# Shaping a minibinder against a DNA repair methyltransferase

The target is methylated-DNA--[protein]-cysteine S-methyltransferase from Bacillota.

Target sequence: MKNFFEFVSPIGTLYIGEEDGFVIDISFEKPIGERRKTDVISKTIAEIEEYFNHKRTDFDIPIKLRGTKFQKEVYEYVRKISYGNRVSYSEVAKGIGSISRARAVGNALNKNPILILIPCHRVIKKSGEVGGFKIGLDNKNFLLNLERENYVKKI

Starting minibinder sequence: SDEEFKEEYLELKRIAEAAGISPEEFQQLWRWYKIFRRQGMPASRAKRRFYQLMLNIFRNHGLEDSEAFREVEALVEAAQ

This is the structural model for those sequences.
């Protein structure tokens, strides 16, 4: 059974979708399912609220990746990019053994099914330029600056 | 610094208090507002985002039919 619930965030209203106790969607669009605040959704909301409030840098949420083999490889690599860090699209491509596929990495990240928990906002152009983003440039900049503000204060 | 955007702080605090936003809720909205401004978002657009976040707080409390909600809706429209 698929369930979803929404919550307010500084980047907009996010919908959290889950199936059988695994988060499968976090996006700005209402997913298929019943509107029900299940245990895993409640935990996810609480942890994302802590993230936005500079009280959490890592998540302990069961997720289930969907997509092509290539997409899953991209998402698994990107999940390992630490809070406050950034990598280039070509670094991701190299890291998954597809060194020439930086553009395809970008396309996969544009289809990121689980925002925040798969931190696609941490992938930027090699030039240091932020680049395009599924949720818009303002929201990508917000997430990057949110993480940088907390990271700099701890150093 | 915390003195950055001081006039905007006082303005937004007055508006949030008048709308019934709690001190804790205001402080959170203000922290996010500073991030918007520091990344180069113009004040008018950042204030619009601030007011939209206030509306979302009301929705989470079931206050969509309140007079305060309608007043904040007007602020969103006036901001852009």
């Amino acid at each position: 059974m698929k369930n979803f619930f929404e919550f307010v965030s500084p980047i907009g209203t996010l919908y959290i979708g889950e199936e059988d106790g695994f988060v499968i969607d976090i996006s700005f669009e209402k997913p298929i399912g019943e509107r029900r605040k299940t245990d895993v959704i409640s935990k996810t909301i609480a942890e994302i609220e802590e993230y936005f409030n500079h009280k959490r840098t890592d998540f302990d949420i069961p997720i289930k990746l969907r997509g092509t083999k290539f997409q899953k490889e991209v998402y698994e690599y990107v999940r390992k990019i630490s809070y406050g860090n950034r990598v280039s699209y070509s670094e991701v491509a190299k890291g998954i053994g597809s060194i020439s596929r930086a553009r395809a990495v970008g396309n996969a990240l544009n289809k990121n099914p689980i925002l925040i928990l798969i931190p696609c906002h941490r992938v930027i152009k090699k030039s240091g330029e932020v680049g395009g983003f599924k949720i818009g440039l303002d929201n990508k900049n917000f997430l990057l600056n949110l993480e940088r503000e907390n990271y700099v204060k701890k150093i | 610094s915390d003195e950055e955007f001081k006039e905007e702080y006082l303005e937004l605090k007055r508006i949030a208090e008048a709308a019934g936003i709690s001190p804790e809720e205001f402080q959170q909205l203000w922290r996010w507002y500073k991030i918007f401004r520091r990344q180069g978002m113009p004040a008018s657009r950042a204030k619009r985002r601030f007011y939209q976040l206030m509306l979302n707080i009301f929705r989470n409390h079931g206050l969509e039919d309140s007079e305060a909600f309608r007043e904040v809706e007007a602020l969103v429209e006036a901001a852009q």

All structures and outcomes here come from a prediction model and its scoring of the interface, with none confirmed by experiment.

## Helices 2 and 3 facing the target's P10 and F142

What happens when the binder takes three swaps at once, F36→Y in helix 2 and R49→Q and L53→K in helix 3? Predicted affinity decreases sharply. In the starting design, F36 rests against the target's P10 and F142, L53 covers its V8 and P10, and R49 hydrogen-bonds to its P10 backbone and to N139. The variant cannot be placed reliably on the target, and the loss cannot be assigned to any one swap. The starting sequence remains the working design.

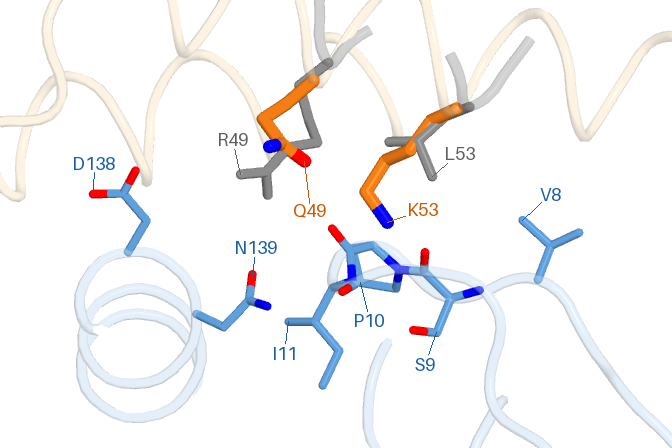
R49→Q and L53→K laid onto the earlier pose near target P10 and N139, with old side chains gray, new ones orange and target residues blue. Throughout, dashed lines are the polar contacts of just the one model drawn; the text goes by what most predictions agree on, which may be fewer bonds.

How does F36→K fare alone? It is predicted to be strongly deleterious. The aromatic ring that lay against target P10 and F142 gives way to a flexible, charged chain, and no dependable binding arrangement emerges. Lysine is costly to remove from water, which probably makes it a poor partner for these two nonpolar rings.

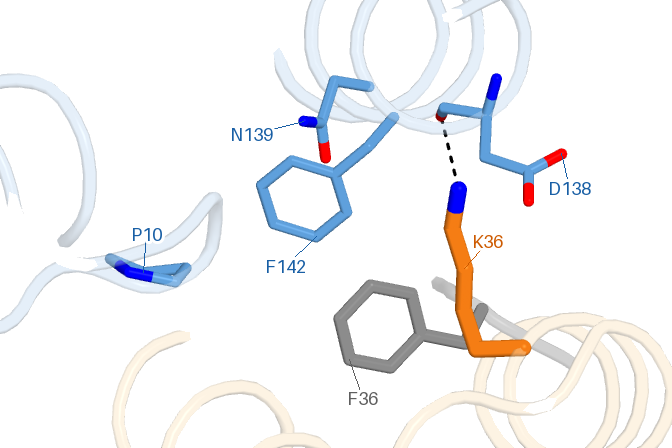
F36→K beside target P10, D138, N139 and F142.

What does W32→M, one turn earlier in helix 2, do? This design is far inferior by the score. W32 lies against the target's P10 and F52, whereas with methionine the binder's placement is uncertain. Both residues are hydrophobic, so the position seems to need more than that, perhaps the broad, rigid face of tryptophan.

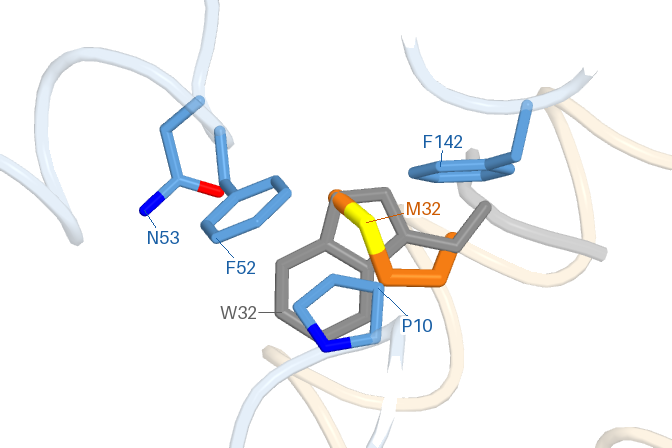
W32→M with target P10, F52, N53 and F142.

And what of I35→Q in helix 2, combined with R49→I and N56→D in helix 3? Predicted affinity decreases greatly. Beforehand, I35 contacts target F142 and L146, R49 bonds to target P10 and N139, and N56 grazes target V8 and T13. The swaps make a nonpolar contact polar, remove a hydrogen-bonding side chain and add a negative charge. Any of these could matter, and the modelled complex is too uncertain to show new contacts.

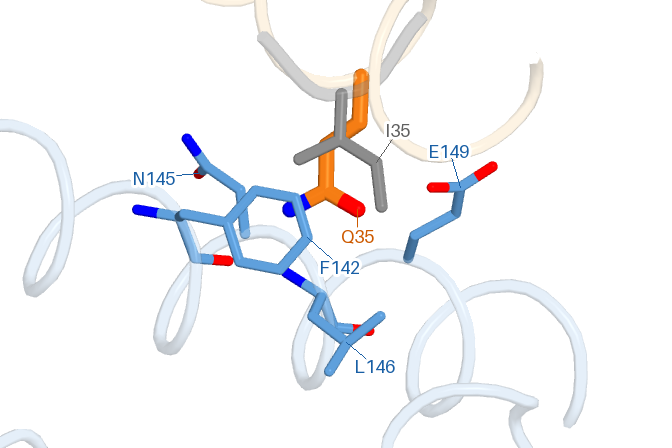
I35→Q laid onto the earlier pose, near target F142, N145, L146 and E149.

## Helix 3 along the target's strand

What follows from N60→L, farther along helix 3? The swap is predicted to be beneficial, and it enters the working design. Asparagine only brushed the target's V8, while leucine settles against both V8 and E6. A likely reason is that leucine offers nonpolar surface to the valine and to the carbon stem of the glutamate. The gain comes even though binder R49 loses its hydrogen bond to the target's P10 backbone.

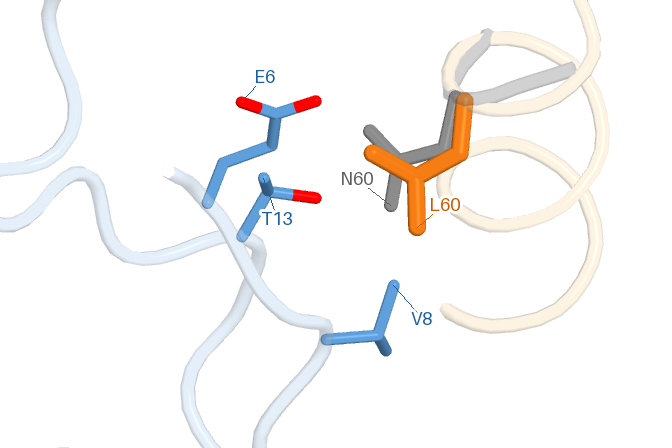
N60→L, with the old binder laid onto the new pose, beside target E6, V8 and T13.

## Around the target's P10 loop

With L60 in place, how does F36→L compare? It is inferior by the score, so F36 stays. Leucine keeps the contact with target F142 but no longer reaches P10. Elsewhere, binder Q39 stops packing against target F142, and binder R49 regains its bond to the P10 backbone. The penalty is milder than with lysine, suggesting that nonpolar character does part of the job and that the larger ring is needed to span both target residues.

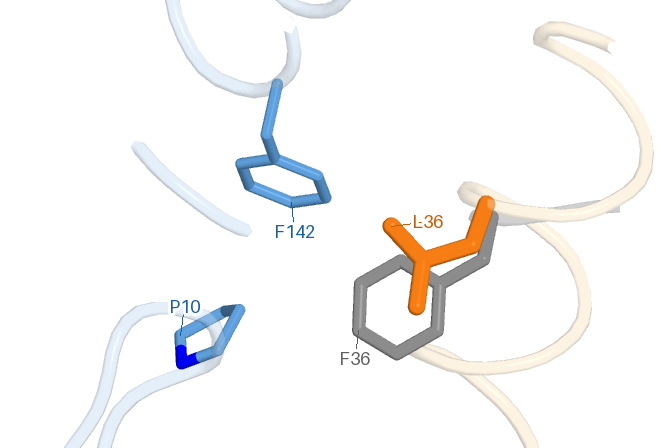
F36→L next to target P10 and F142.

What if W32→T, F36→V and L60→K come together? The combination is predicted to be highly deleterious. In the working design, W32 covers target V8, S9 and P10, F36 spans P10 and F142, and L60 meets E6 and V8. The variant has no trustworthy pose. Shrinking two aromatics plausibly strips away much of the contact surface, though their share cannot be separated from the lysine's.

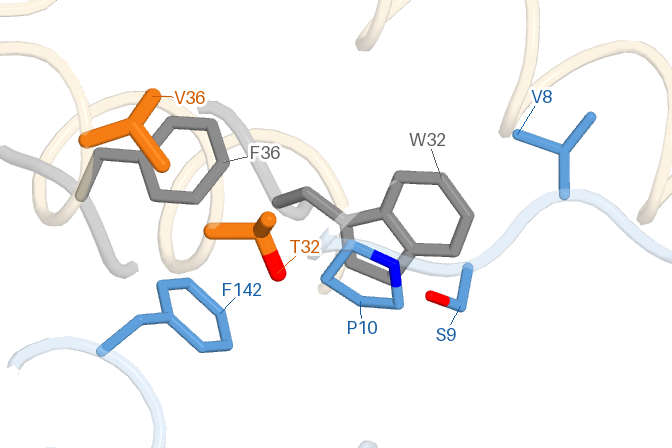
W32→T and F36→V with target V8, S9, P10 and F142.

Where does a design with R31→K and F36→W in helix 2, plus R49→Y, land? It is much inferior by the score. Before the swaps, R31 skims target N53, F36 sits on P10 and F142, and R49 hydrogen-bonds to N139. Afterward the model cannot settle how the binder sits. Two bulky new rings might crowd this region, but neither is tested alone.

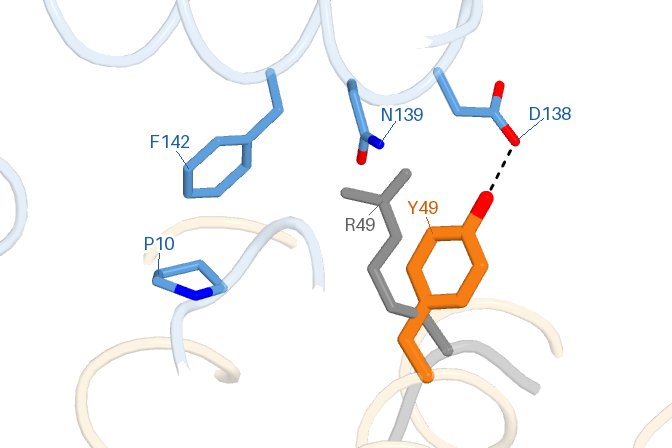
R49→Y among target P10, D138, N139 and F142.

How does the interface respond to L53→Q in helix 3? Predicted affinity decreases steeply. L53 presses on the target's P10, and with glutamine there is no reliable complex to inspect. Proline has a nonpolar ring and no backbone NH, so a polar amide beside it may lack hydrogen-bond partners.

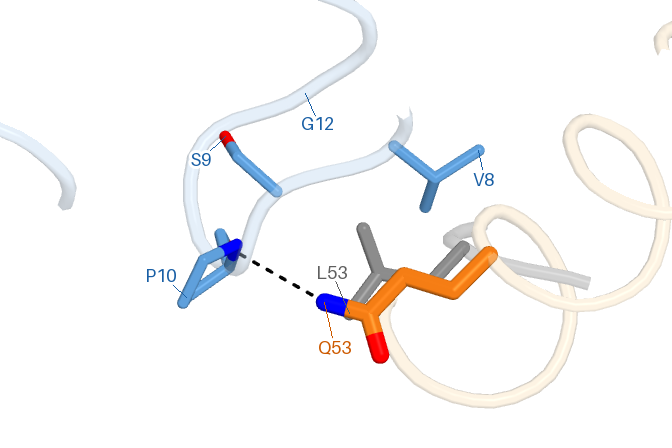
L53→Q near target V8, S9, P10 and G12.

What about L53→Y at the same position? This swap is also predicted to be strongly deleterious. Leucine's contact with target P10 again gives way to an uncertain placement. Aromatic rings often stack well on proline, but here tyrosine may be too large, or its hydroxyl badly placed.

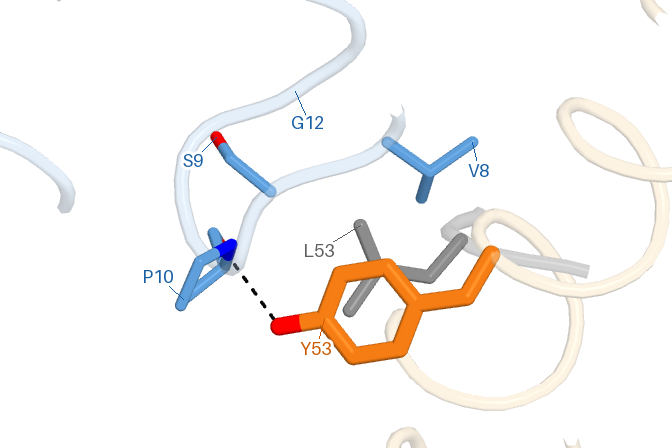
L53→Y near target V8, S9, P10 and G12.

## The target's F142 helix and the neighboring loop

What comes of I35→L in helix 2? Predicted affinity increases greatly, and L35 joins L60 in the working design. Both isomers lie against the target's F142, so the contacts do not explain the gain. Leucine branches farther from the backbone and generally suits helices better than isoleucine, which might improve the local fit.

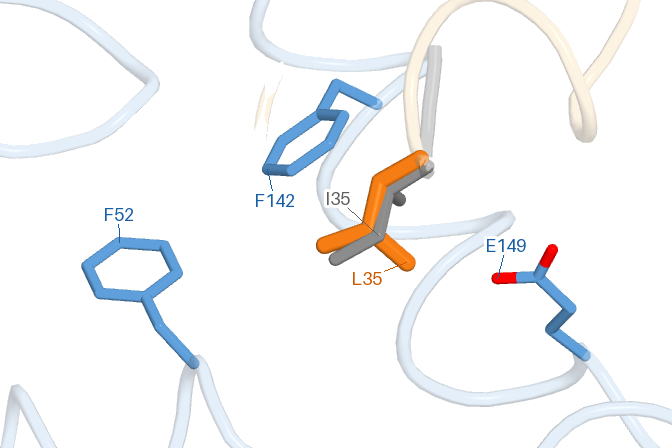
I35→L with target F52, F142 and E149.

How does L53→V perform on this background? The design is far inferior by the score. Leucine sat firmly on target P10, while valine only skirts V8, S9 and P10, and the binder shifts. Binder Q28 now touches and hydrogen-bonds to target N53, and binder W32 bonds to the backbone of target F52. However, W32 leaves target V8 and S9, and binder Q39 loses its packing against F142. Taken with glutamine and tyrosine, this suggests that position 53 needs both leucine's nonpolar character and roughly its size.

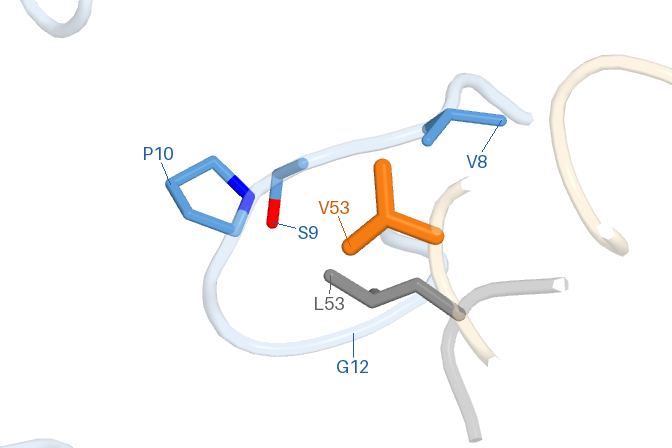
L53→V beside target V8, S9, P10 and G12.

What is the effect of Q39→A in helix 2? It is predicted to be neutral, and the working design keeps Q39. Glutamine hydrogen-bonds to the backbone of target F142 and leans on F142 and N145. Alanine still touches F142, and its own backbone hydrogen-bonds to N145. Either the glutamine's bond contributes little, or the new arrangement makes up for it.

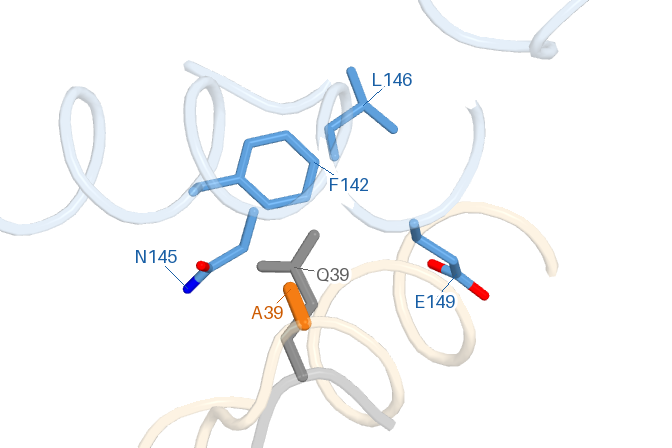
Q39→A with target F142, N145, L146 and E149.

## The strand contacts and the rim

What happens with R38→N in helix 2 alongside I57→M and L60→I in helix 3? This design is superior by the score, and all three swaps pass into the working design. Position 38 stays at the fringe of target E149, and position 57 contacts target V8 with either side chain. L60 by now rests only on target E6, whereas I60 reaches both E6 and V8. Fuller coverage of the strand may account for the gain, but no swap is isolated.

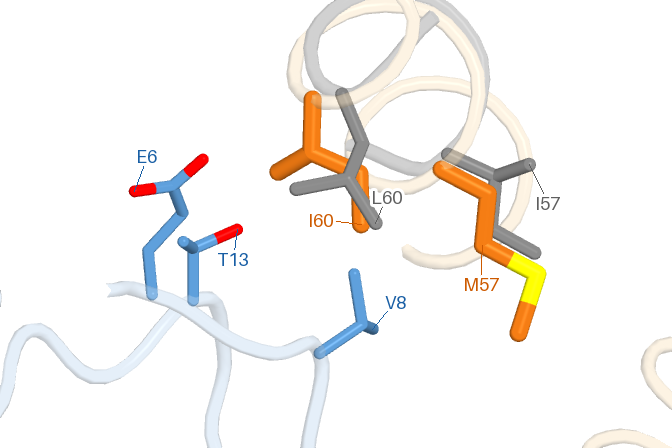
L60→I and I57→M beside target E6, V8 and T13.

How does I60→V compare with that? Predicted affinity is essentially unchanged, so I60 is retained. Valine is one carbon smaller yet contacts the same target residues, E6 and V8. This patch appears to accept either branched, nonpolar side chain.

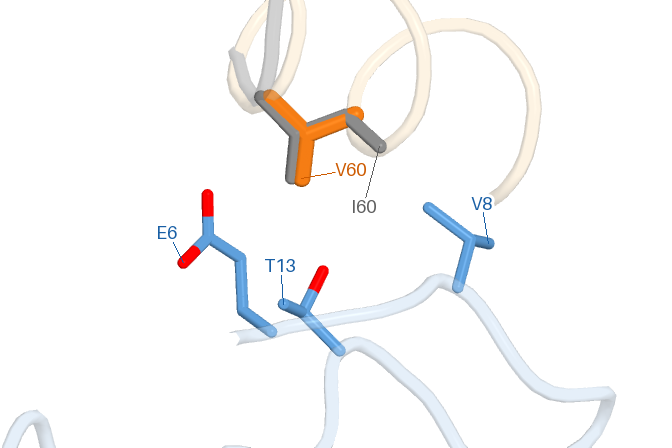
I60→V beside target E6, V8 and T13.

And if I60→V is accompanied by R31→H and L35→M in helix 2? The combination is predicted to be neutral and is not carried forward. Histidine, like arginine, makes only glancing contact with target N53. M35 keeps target F142 but lacks the L146 contact that L35 has in the working design, and V60 keeps V8 but not E6. Those outer contacts may be dispensable, although opposing effects could also cancel.

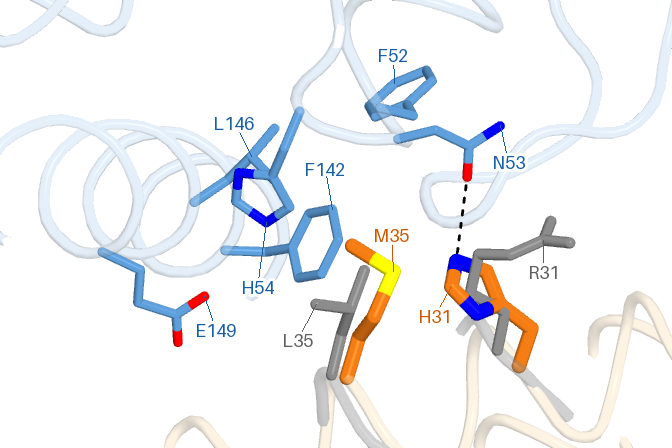
L35→M and R31→H with target F52, N53, H54, F142, L146 and E149.

## The whole interface

The best design carries I35→L, R38→N, I57→M and N60→I, the last reached by way of leucine. Its predicted affinity is far higher than that of the start, and its interface is modelled with confidence.

Final sequence: SDEEFKEEYLELKRIAEAAGISPEEFQQLWRWYKLFRNQGMPASRAKRRFYQLMLNMFRIHGLEDSEAFREVEALVEAAQ

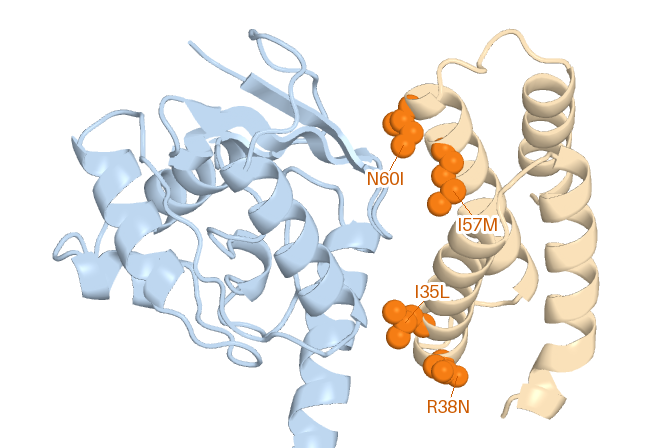
The final complex, with the target pale blue, the binder pale orange and side chains that differ from the start as orange spheres.

The predictions favor a closely fitted nonpolar surface over the target's V8, P10 and F142. On the binder, that means a broad tryptophan at 32 across target V8 to P10, phenylalanine at 36 bridging P10 and F142, and leucine at 53 on P10. At 35, facing target F142 and L146, leucine is much preferred to isoleucine. Position 60 favors a branched nonpolar residue against target E6 and V8, with binder N56 and M57 also covering V8.

Among the binder's polar residues, R45 forms a salt bridge with target D138, and R49 hydrogen-bonds to the target's P10 backbone and N139. Keeping both is reasonable, though R45 is never swapped and R49 never alone. Position 39 tolerates alanine, and rim positions 31 and 38 seem open to change. The predictions argue most clearly against replacing the ring at 32 with methionine, putting a charged or smaller side chain at 36, and making 53 polar, shorter or bulkier.